# Reshaping an antibody interface with a lysine methyltransferase

The target is a lysine methyltransferase from Cyanophyceae.

Target sequence: MLIVGNTNLKGRGVFAQKRFLKGEIIERVPVVVIPAEQVEFLDKTLLGNYYYDWEDKAAAIALGLSSLINHSYHPNSYYVKKFADRELDLIAYRDIEAAEEITANYNGSPDDKSPIWFEVVDEIFSIN

Starting antibody Fv, numbered sequentially along each chain: VH: EVQLVQSGAEVKKPGESLKISCKGSGYTYRFPEDGWVRQMPGKGLEWMGMIDMFFGDIYYSEKFKVQVTISADKSISTAYLQWSSLKASDTAMYYCARANKHALIIFMYWGQGTLVTVSS VL: DIVMTQTPLSLSVTPGQPASISCRSSQSVVDSTGDTGLHWYLQKPGQSPQLLIYEASNRFSGVPDRFSGSGSGTDFTLKISRVEAEDVGVYYCMQALEAPLTFGQGTKVEIK

Predicted structure:
């Protein structure tokens, strides 16, 4: 259904192996929740590039290919965080053809044009 | 706040080696790529290459690939640009700039520049 | 290599008047996901470049709203609705679709 592949300048990406229709759940995955007091250590590792913001300033690592999705300001997917279930759904925002790269807006909303760059002084930004 | 601080101006002779640096602060390891940009006196900007700070992947402009070595020390958030044998034509301002690997390359933060003067 | 061509190369503007800078690429700078690898930078006299506009039309944090970018594919425009004294400098477009990353020649903006 999904495959990891190379992109031009964004490193690896996640690609559709089949067509997904708008609104279809592309992937539903469990997450590992990292308590807020441990997030600063996460930021010192490679995993600092792959976690989602969670509730109460915690972080979550998605246990699936959703952690490897690249950013786009014209995404074909979006995330739904299921805090109580400790799950994350990746959902098609439009029809996605086989072999297309699956992308999401790291700001958490498909049409949010805000920069995705991170400032570290008082807050750590992640995939919203 | 994110800051990129480059090493100071250099005056060198042809044939000498040189390594200049660019140190970042005020950010997490979420900013994986540093680029180097040359500006010759009175000229425009030229991209020289870039490096992923964490994995060490290096991309060179073909024009500069043989002339310089790009490297990094991720433990101190520092990227380097190095010549083994300088030429007078290397006289220029050299900027480092930092981008996020997970987006199209957008140089959001720039160092103050390092002026390199190569003359006999 | 993708060649970036800016016009005009020099622009002298009466304060308070608009300015417009064109940037054209030798091929499309839109990637397969629909993102536009076209960014605008300003280098003020004696300073490092600074980001103004990313992905053709998005203003970077702290950039005044008198700056706007537009365009698609191969043709892009940066506009300043009312030029101020601090807007003096050289404006560069850059493509970020593929290596080597390439800049336009620069457009020098000055006050007359």
């Amino acid at each position: 259904m999904l495959i990891v592949g190379n992109t031009n300048l964004k490193g690896r990406g996640v690609f559709a192996q089949k067509r997904f229709l708008k609104g279809e759940i592309i992937e539903r995955v469990p997450v590992v929740v990292i308590p807020a007091e441990q997030v600063e250590f996460l930021d010192k590792t490679l995993l600092g590039n792959y976690y989602y913001d969670w509730e109460d300033k915690a972080a979550a690592i998605a246990l699936g290919l959703s952690s490897l999705i690249n950013h786009s300001y014209h995404p074909n997917s979006y995330y739904v965080k299921k805090f109580a279930d400790r799950e994350l759904d990746l959902i098609a925002y439009r029809d996605i053809e086989a072999a297309e790269e699956i992308t999401a807006n790291y700001n958490g909303s498909p049409d949010d044009k805000s920069p995705i760059w991170f400032e570290v002084v008082d807050e750590i930004f992640s995939i919203n | 706040e994110v800051q990129l601080v480059q090493s100071g101006a250099e005056v060198k002779k042809p044939g000498e080696s040189l390594k200049i640096s660019c140190k970042g602060s005020g950010y997490t390891y979420r900013f994986p790529e540093d680029g180097w940009v040359r500006q010759m006196p009175g000229k425009g900007l030229e991209w020289m290459g870039m490096i992923d700070m964490f994995f060490g992947d290096i991309y060179y402009s073909e024009k500069f690939k043989v002339q310089v070595t790009i490297s990094a020390d991720k433990s101190i958030s520092t990227a380097y640009l190095q010549w083994s044998s300088l030429k007078a034509s290397d006289t220029a301002m050299y900027y480092c700039a930092r981008a996020n690997k997970h987006a199209l390359i957008i140089f959001m933060y720039w160092g103050q520049g390092t002026l390199v003067t190569v003359s006999s | 290599d993708i060649v970036m061509t800016q016009t005009p190369l020099s622009l002298s503007v009466t304060p308070g008047q608009p300015a417009s800078i064109s940037c054209r690429s030798s091929q499309s700078v839109v990637d397969s996901t629909g993102d536009t690898g076209l960014h605008w930078y300003l280098q003020k006299p004696g300073q490092s470049p600074q980001l103004l506009i990313y992905e053709a039309s998005n203003r970077f944090s702290g950039v005044p709203d008198r700056f706007s970018g537009s365009g698609s594919g191969t043709d892009f425009t940066l506009k300043i609705s009312r030029v101020e004294a601090e807007d003096v400098g050289v404006y560069y477009c850059m493509q970020a679709l593929e290596a080597p990353l390439t800049f336009g020649q620069g457009t020098k903006v000055e006050i007359k």

Every structure and effect on binding described here is a computational prediction, not a measurement.

## Heavy-chain CDR-H1 and its partner loops

The first variant pairs heavy-chain Y29R with N100P, and it is predicted to far outperform the starting design. Y29 only grazes target D43, whereas R29 rests against it, hydrogen bonds to target Y51 and forms a salt bridge with target D53. In CDR-H3, P100 keeps the asparagine's contact with target W117 and adds I116. A cation beside acids and a nonpolar ring beside hydrophobic residues both make chemical sense, though neither mutation is tested alone. This variant becomes the current lead.

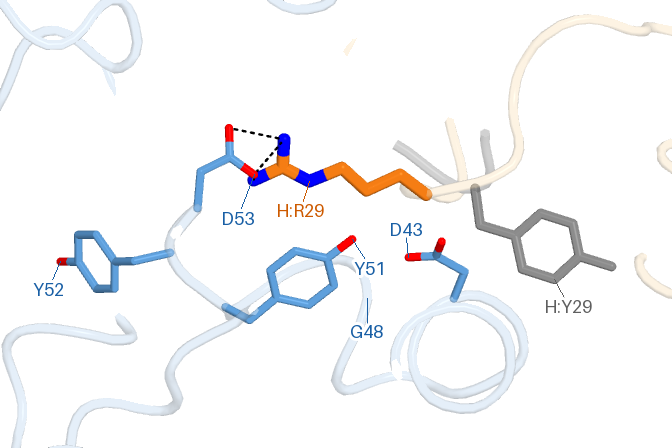
Heavy-chain Y29R beside target D43, G48, Y51, Y52 and D53, with the old side chain gray, the new one orange and target residues blue. These views use one predicted model apiece and draw its polar contacts as dashes; some don't hold up in repeat predictions, and the text doesn't count them.

Put simply, heavy-chain R29Y with light-chain T33H is expected to make the binder stick less tightly. H33 adds a hydrogen bond to target E101, but the restored tyrosine, lying against target D43 and K44, gives up the bonds to Y51 and D53. That loss plausibly outweighs the gain, and neither mutation is kept.

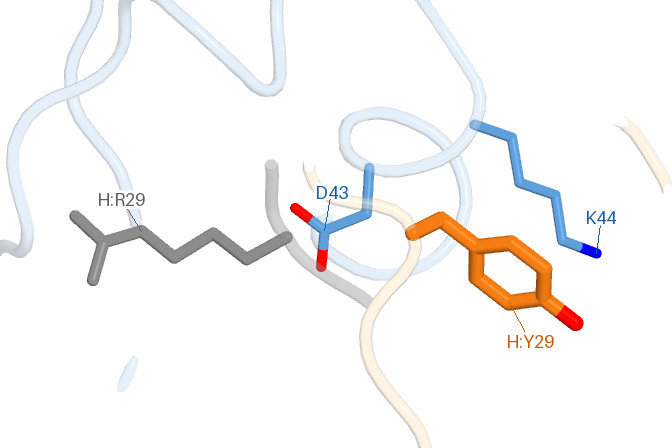
Heavy-chain R29Y beside target D43 and K44.

For the variant combining heavy-chain R29Y and H102G, predicted affinity is lower than the current lead's. The arginine's bonds disappear again. G102 keeps a backbone hydrogen bond with target H71 but has no side chain to reach target Y50, N70 or Y106 as histidine does. Either loss could matter, and both mutations are dropped.

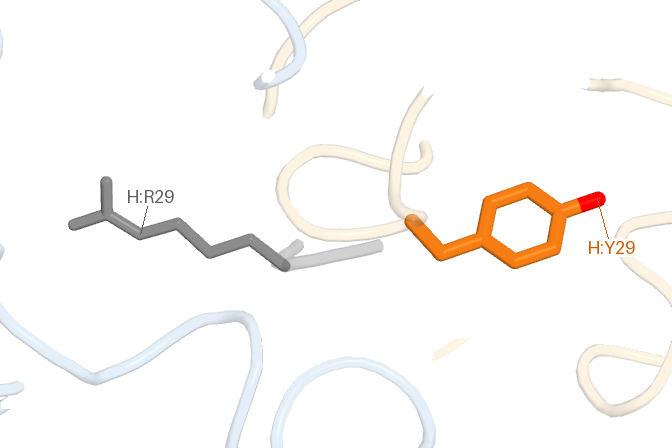
Heavy-chain R29Y, with no target residue close enough to be drawn.

The heavy-chain T28K variant's modelled affinity seems higher than the current lead's. Threonine brushes target D43, and lysine also comes just within reach of target E119 and V120. Such faint contacts explain little, although a positive charge near two acids may help through longer-range attraction. T28K is carried forward.

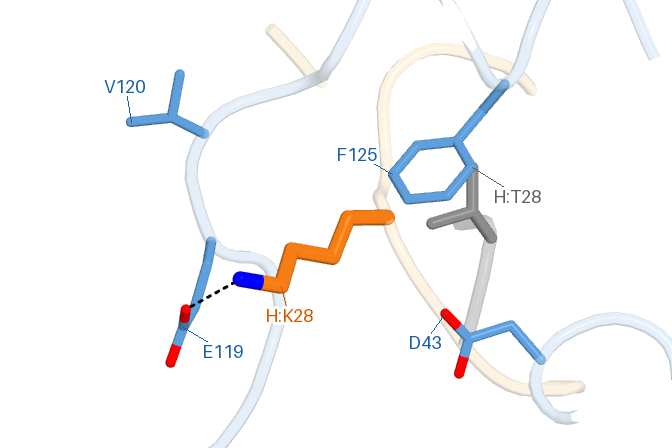
Heavy-chain T28K among target D43, E119, V120 and F125.

## Around target N49, Y50 and Y73

Introducing light-chain E55H is predicted to lower binding sharply. Both side chains sit against target Y73, so the direct contact does not explain the drop. Elsewhere, light-chain D31 loses its salt bridge to target K10 and heavy-chain M108 leaves target P115, which suggests a wider disturbance. The glutamate stays.

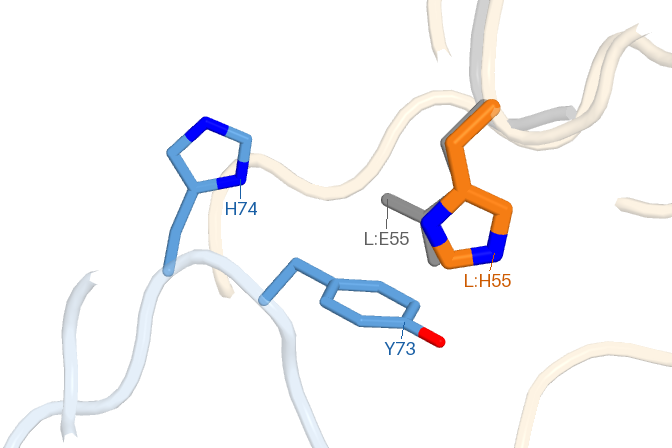
Light-chain E55H beside target Y73 and H74.

Next come heavy-chain H102K and Y109F, and computed binding improves. Like histidine, K102 contacts target Y50, H71 and Y106, but it trades hydrogen bonds with target N49 and Y50 for ones with N70 and the L68 backbone. Its long, flexible side chain may reach these acceptors more easily. Y109 has no stable contact, while F109 meets the aromatic rings of target W117 and F118. Both mutations join the current lead, with their separate contributions unknown.

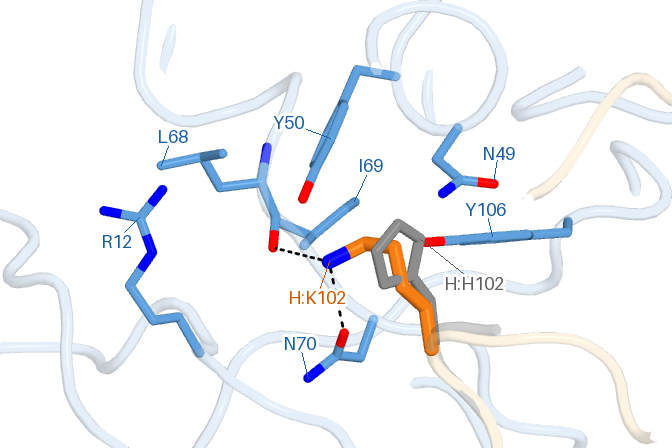
Heavy-chain H102K among target R12, N49, Y50, L68, I69, N70 and Y106.

Assessed with heavy-chain R30H and light-chain E55Q, the binder is predicted to perform like the current lead. R30 lies against target N49 and Y106, whereas H30 only skims D43 and N49. Q55 keeps the contact with target Y73. Neither mutation is adopted, but the apparent tolerance for glutamine suggests that lost charge alone does not explain the E55H result.

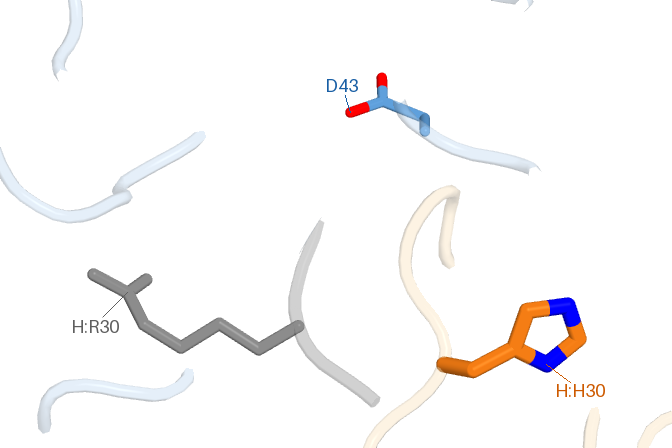
Heavy-chain R30H near target D43.

In short, heavy-chain F31D leaves the modelled binder sticking about as tightly as before. Phenylalanine touches target K44, T45 and L46, and its backbone hydrogen bonds to target N49, while aspartate scarcely reaches L46 and N49. The contacts do not explain why this costs so little. The current lead retains F31.

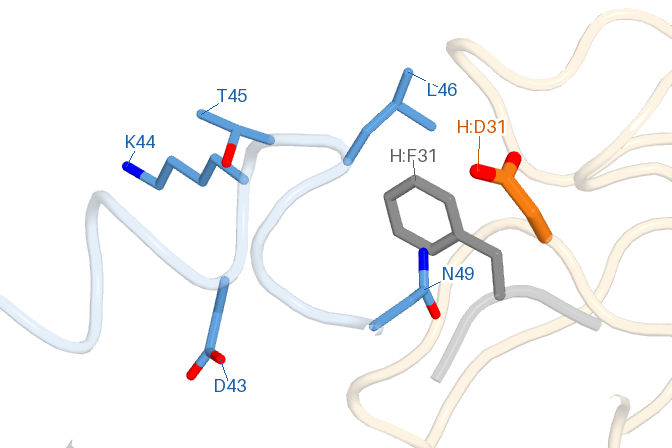
Heavy-chain F31D near target D43, K44, T45, L46 and N49.

## Heavy-chain CDR-H3 and light-chain Y54

Predicted affinity for the heavy-chain I105W variant is far below the current lead's. Both residues contact target L9, and tryptophan even adds a hydrogen bond to its backbone. However, heavy-chain K102 loses its bond to target L68, so the bulky ring may be displacing the loop. An extra hydrogen bond need not make a better interface, and I105 stays.

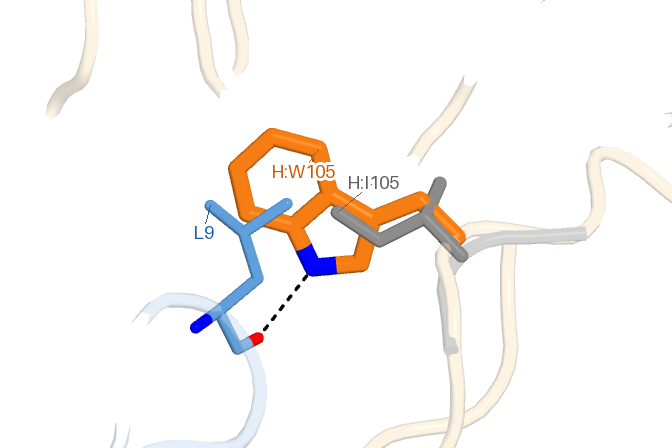
Heavy-chain I105W beside target L9.

With heavy-chain A103E, computed affinity appears much lower than the current lead's. Alanine rests on target H71, and glutamate extends to I116 as well. Meanwhile, heavy-chain K102 loses its bond to target L68, and heavy-chain F109 parts from target W117. This site probably has trouble housing a larger, charged group that gains no salt bridge. The mutation is discarded.

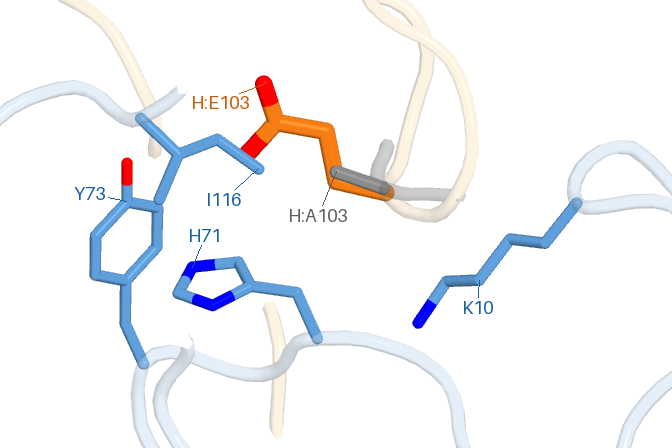
Heavy-chain A103E among target K10, H71, Y73 and I116.

Introducing heavy-chain A103E together with F109W is expected to reduce binding greatly. E103 now hydrogen bonds to target Y73, but W109 contacts only target W117, where phenylalanine also reaches F118. Heavy-chain K102 loses its bonds to target L68 and N70, and heavy-chain P100 leaves target I116. The shared glutamate is the likely culprit, leaving the tryptophan's own effect uncertain. Neither is kept.

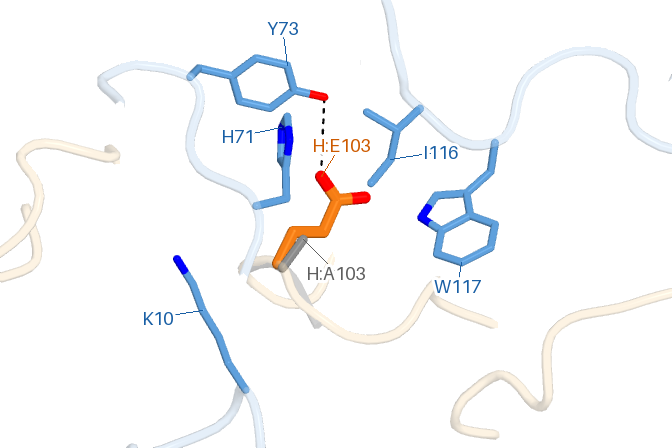
Heavy-chain A103E among target K10, H71, Y73, I116 and W117.

In the case of heavy-chain R98K with light-chain Y54F, predicted binding holds. Neither residue at position 98 engages the target consistently. F54 still lies against target Y73 and P115 but lacks tyrosine's hydrogen bond to the K113 backbone, suggesting that the hydroxyl is dispensable. The current lead is unchanged.

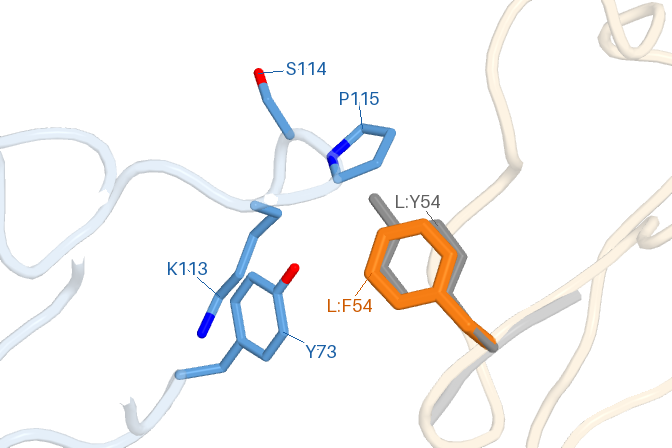
Light-chain Y54F beside target Y73, K113, S114 and P115.

Assessed with heavy-chain I105T, the binder is predicted to underperform the current lead. The smaller, more polar threonine keeps only a trace of isoleucine's contact with target L9. Together with the tryptophan result, this points to a preference for a medium-sized hydrophobic side chain, and isoleucine remains.

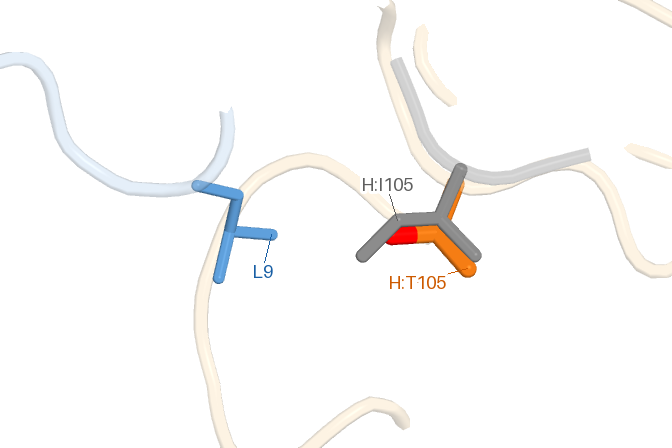
Heavy-chain I105T beside target L9.

## Heavy-chain CDR-H2 and light-chain CDR-L1

Simply put, heavy-chain F54Y is expected to leave the binder's grip about the same. The ring stays on target L46 and adds a contact with T45. The new hydroxyl finds no hydrogen-bond partner on the target, which may be why little changes. The mutation is not adopted.

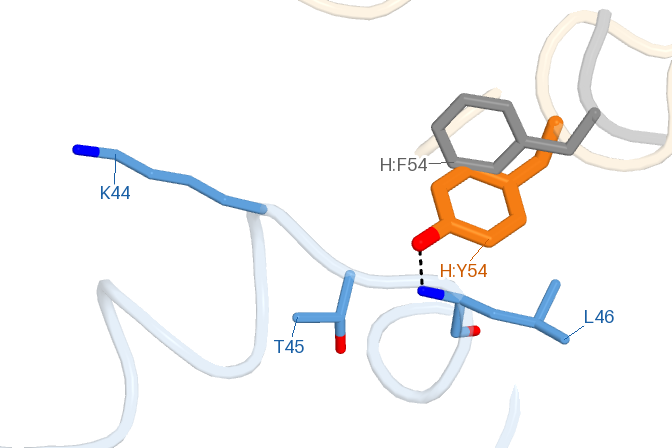
Heavy-chain F54Y beside target K44, T45 and L46.

The variant carrying heavy-chain R98I and light-chain T33Y has far lower predicted affinity than the current lead. I98 reaches target F118, where arginine has no lasting contact. Y33 replaces threonine's glancing contacts with firmer ones to target E100 and E101, including a hydrogen bond to the E101 backbone. Yet light-chain D31 loses its salt bridge to target K10, as it does with E55H. That may contribute, but the blame cannot be divided between the mutations, and both are dropped.

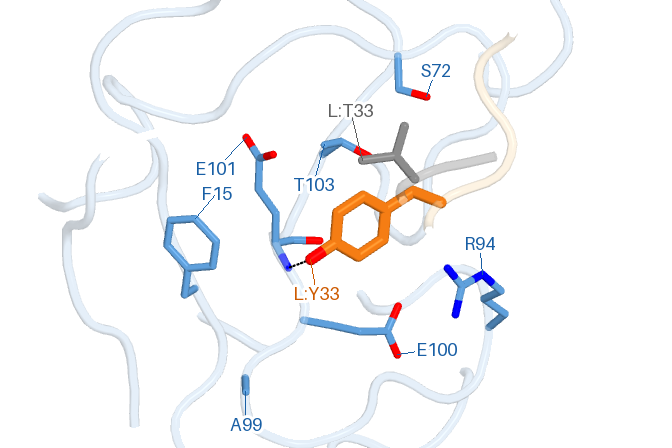
Light-chain T33Y among target F15, S72, R94, A99, E100, E101 and T103.

Modelled affinity for the heavy-chain F55E variant comes out higher than the current lead's. Phenylalanine contacts only target L46. Glutamate preserves that contact, lies against target Y50 and hydrogen bonds to both N49 and Y50, so it seems to suit a patch that mixes nonpolar surface with hydrogen-bond donors. Heavy-chain R30 also gains contacts with target G48 and Y51, although heavy-chain F31 and F109 let go of target K44 and W117, respectively. F55E is carried forward.

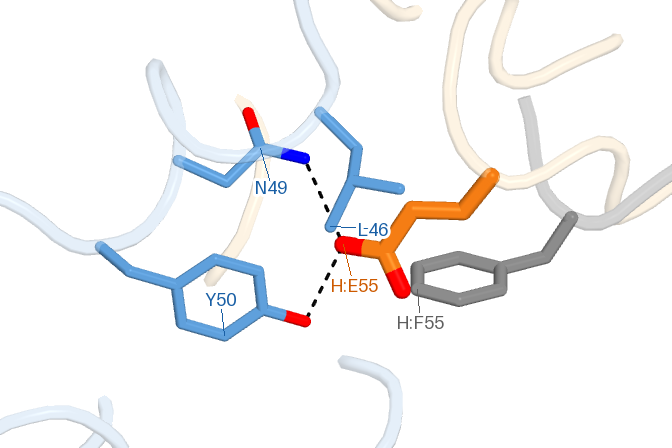
Heavy-chain F55E beside target L46, N49 and Y50.

## The whole interface

The best design carries heavy-chain T28K, Y29R, F55E, N100P, H102K and Y109F, with the light chain unchanged. Its interface is modelled with confidence, and it is predicted to bind far better than the starting design.

Final sequence: VH: EVQLVQSGAEVKKPGESLKISCKGSGYKRRFPEDGWVRQMPGKGLEWMGMIDMFEGDIYYSEKFKVQVTISADKSISTAYLQWSSLKASDTAMYYCARAPKKALIIFMFWGQGTLVTVSS VL: DIVMTQTPLSLSVTPGQPASISCRSSQSVVDSTGDTGLHWYLQKPGQSPQLLIYEASNRFSGVPDRFSGSGSGTDFTLKISRVEAEDVGVYYCMQALEAPLTFGQGTKVEIK

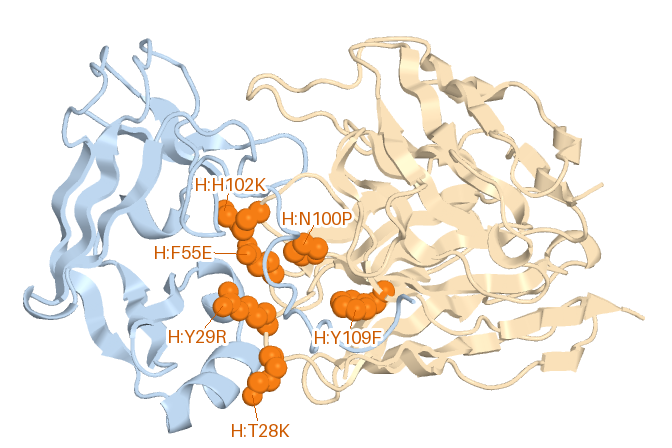
The final complex, with the target pale blue, the binder pale orange and side chains that differ from the start as orange spheres.

On the heavy chain, the predictions favor positive side chains at positions 28 and 29, facing target E119 and D53, and a hydrogen-bond acceptor such as glutamate at 55, facing target N49 and Y50. In CDR-H3, they favor a small residue at 103 and a medium-sized hydrophobe at 105. They also support lysine at 102 reaching target N70, with proline at 100 and phenylalanine at 109 covering target I116, W117 and F118, although these gains come from paired mutations.

On the light chain, the favored designs keep D31 paired with target K10, D35 hydrogen bonded around target S72 and H74, and an aromatic ring at 54 against target Y73 and P115.

The predictions argue against glutamate at heavy-chain 103, tryptophan or threonine at heavy-chain 105, and histidine at light-chain 55. More tentatively, they disfavor giving up heavy-chain R29, or gaining a local contact at the expense of the salt bridge to target K10.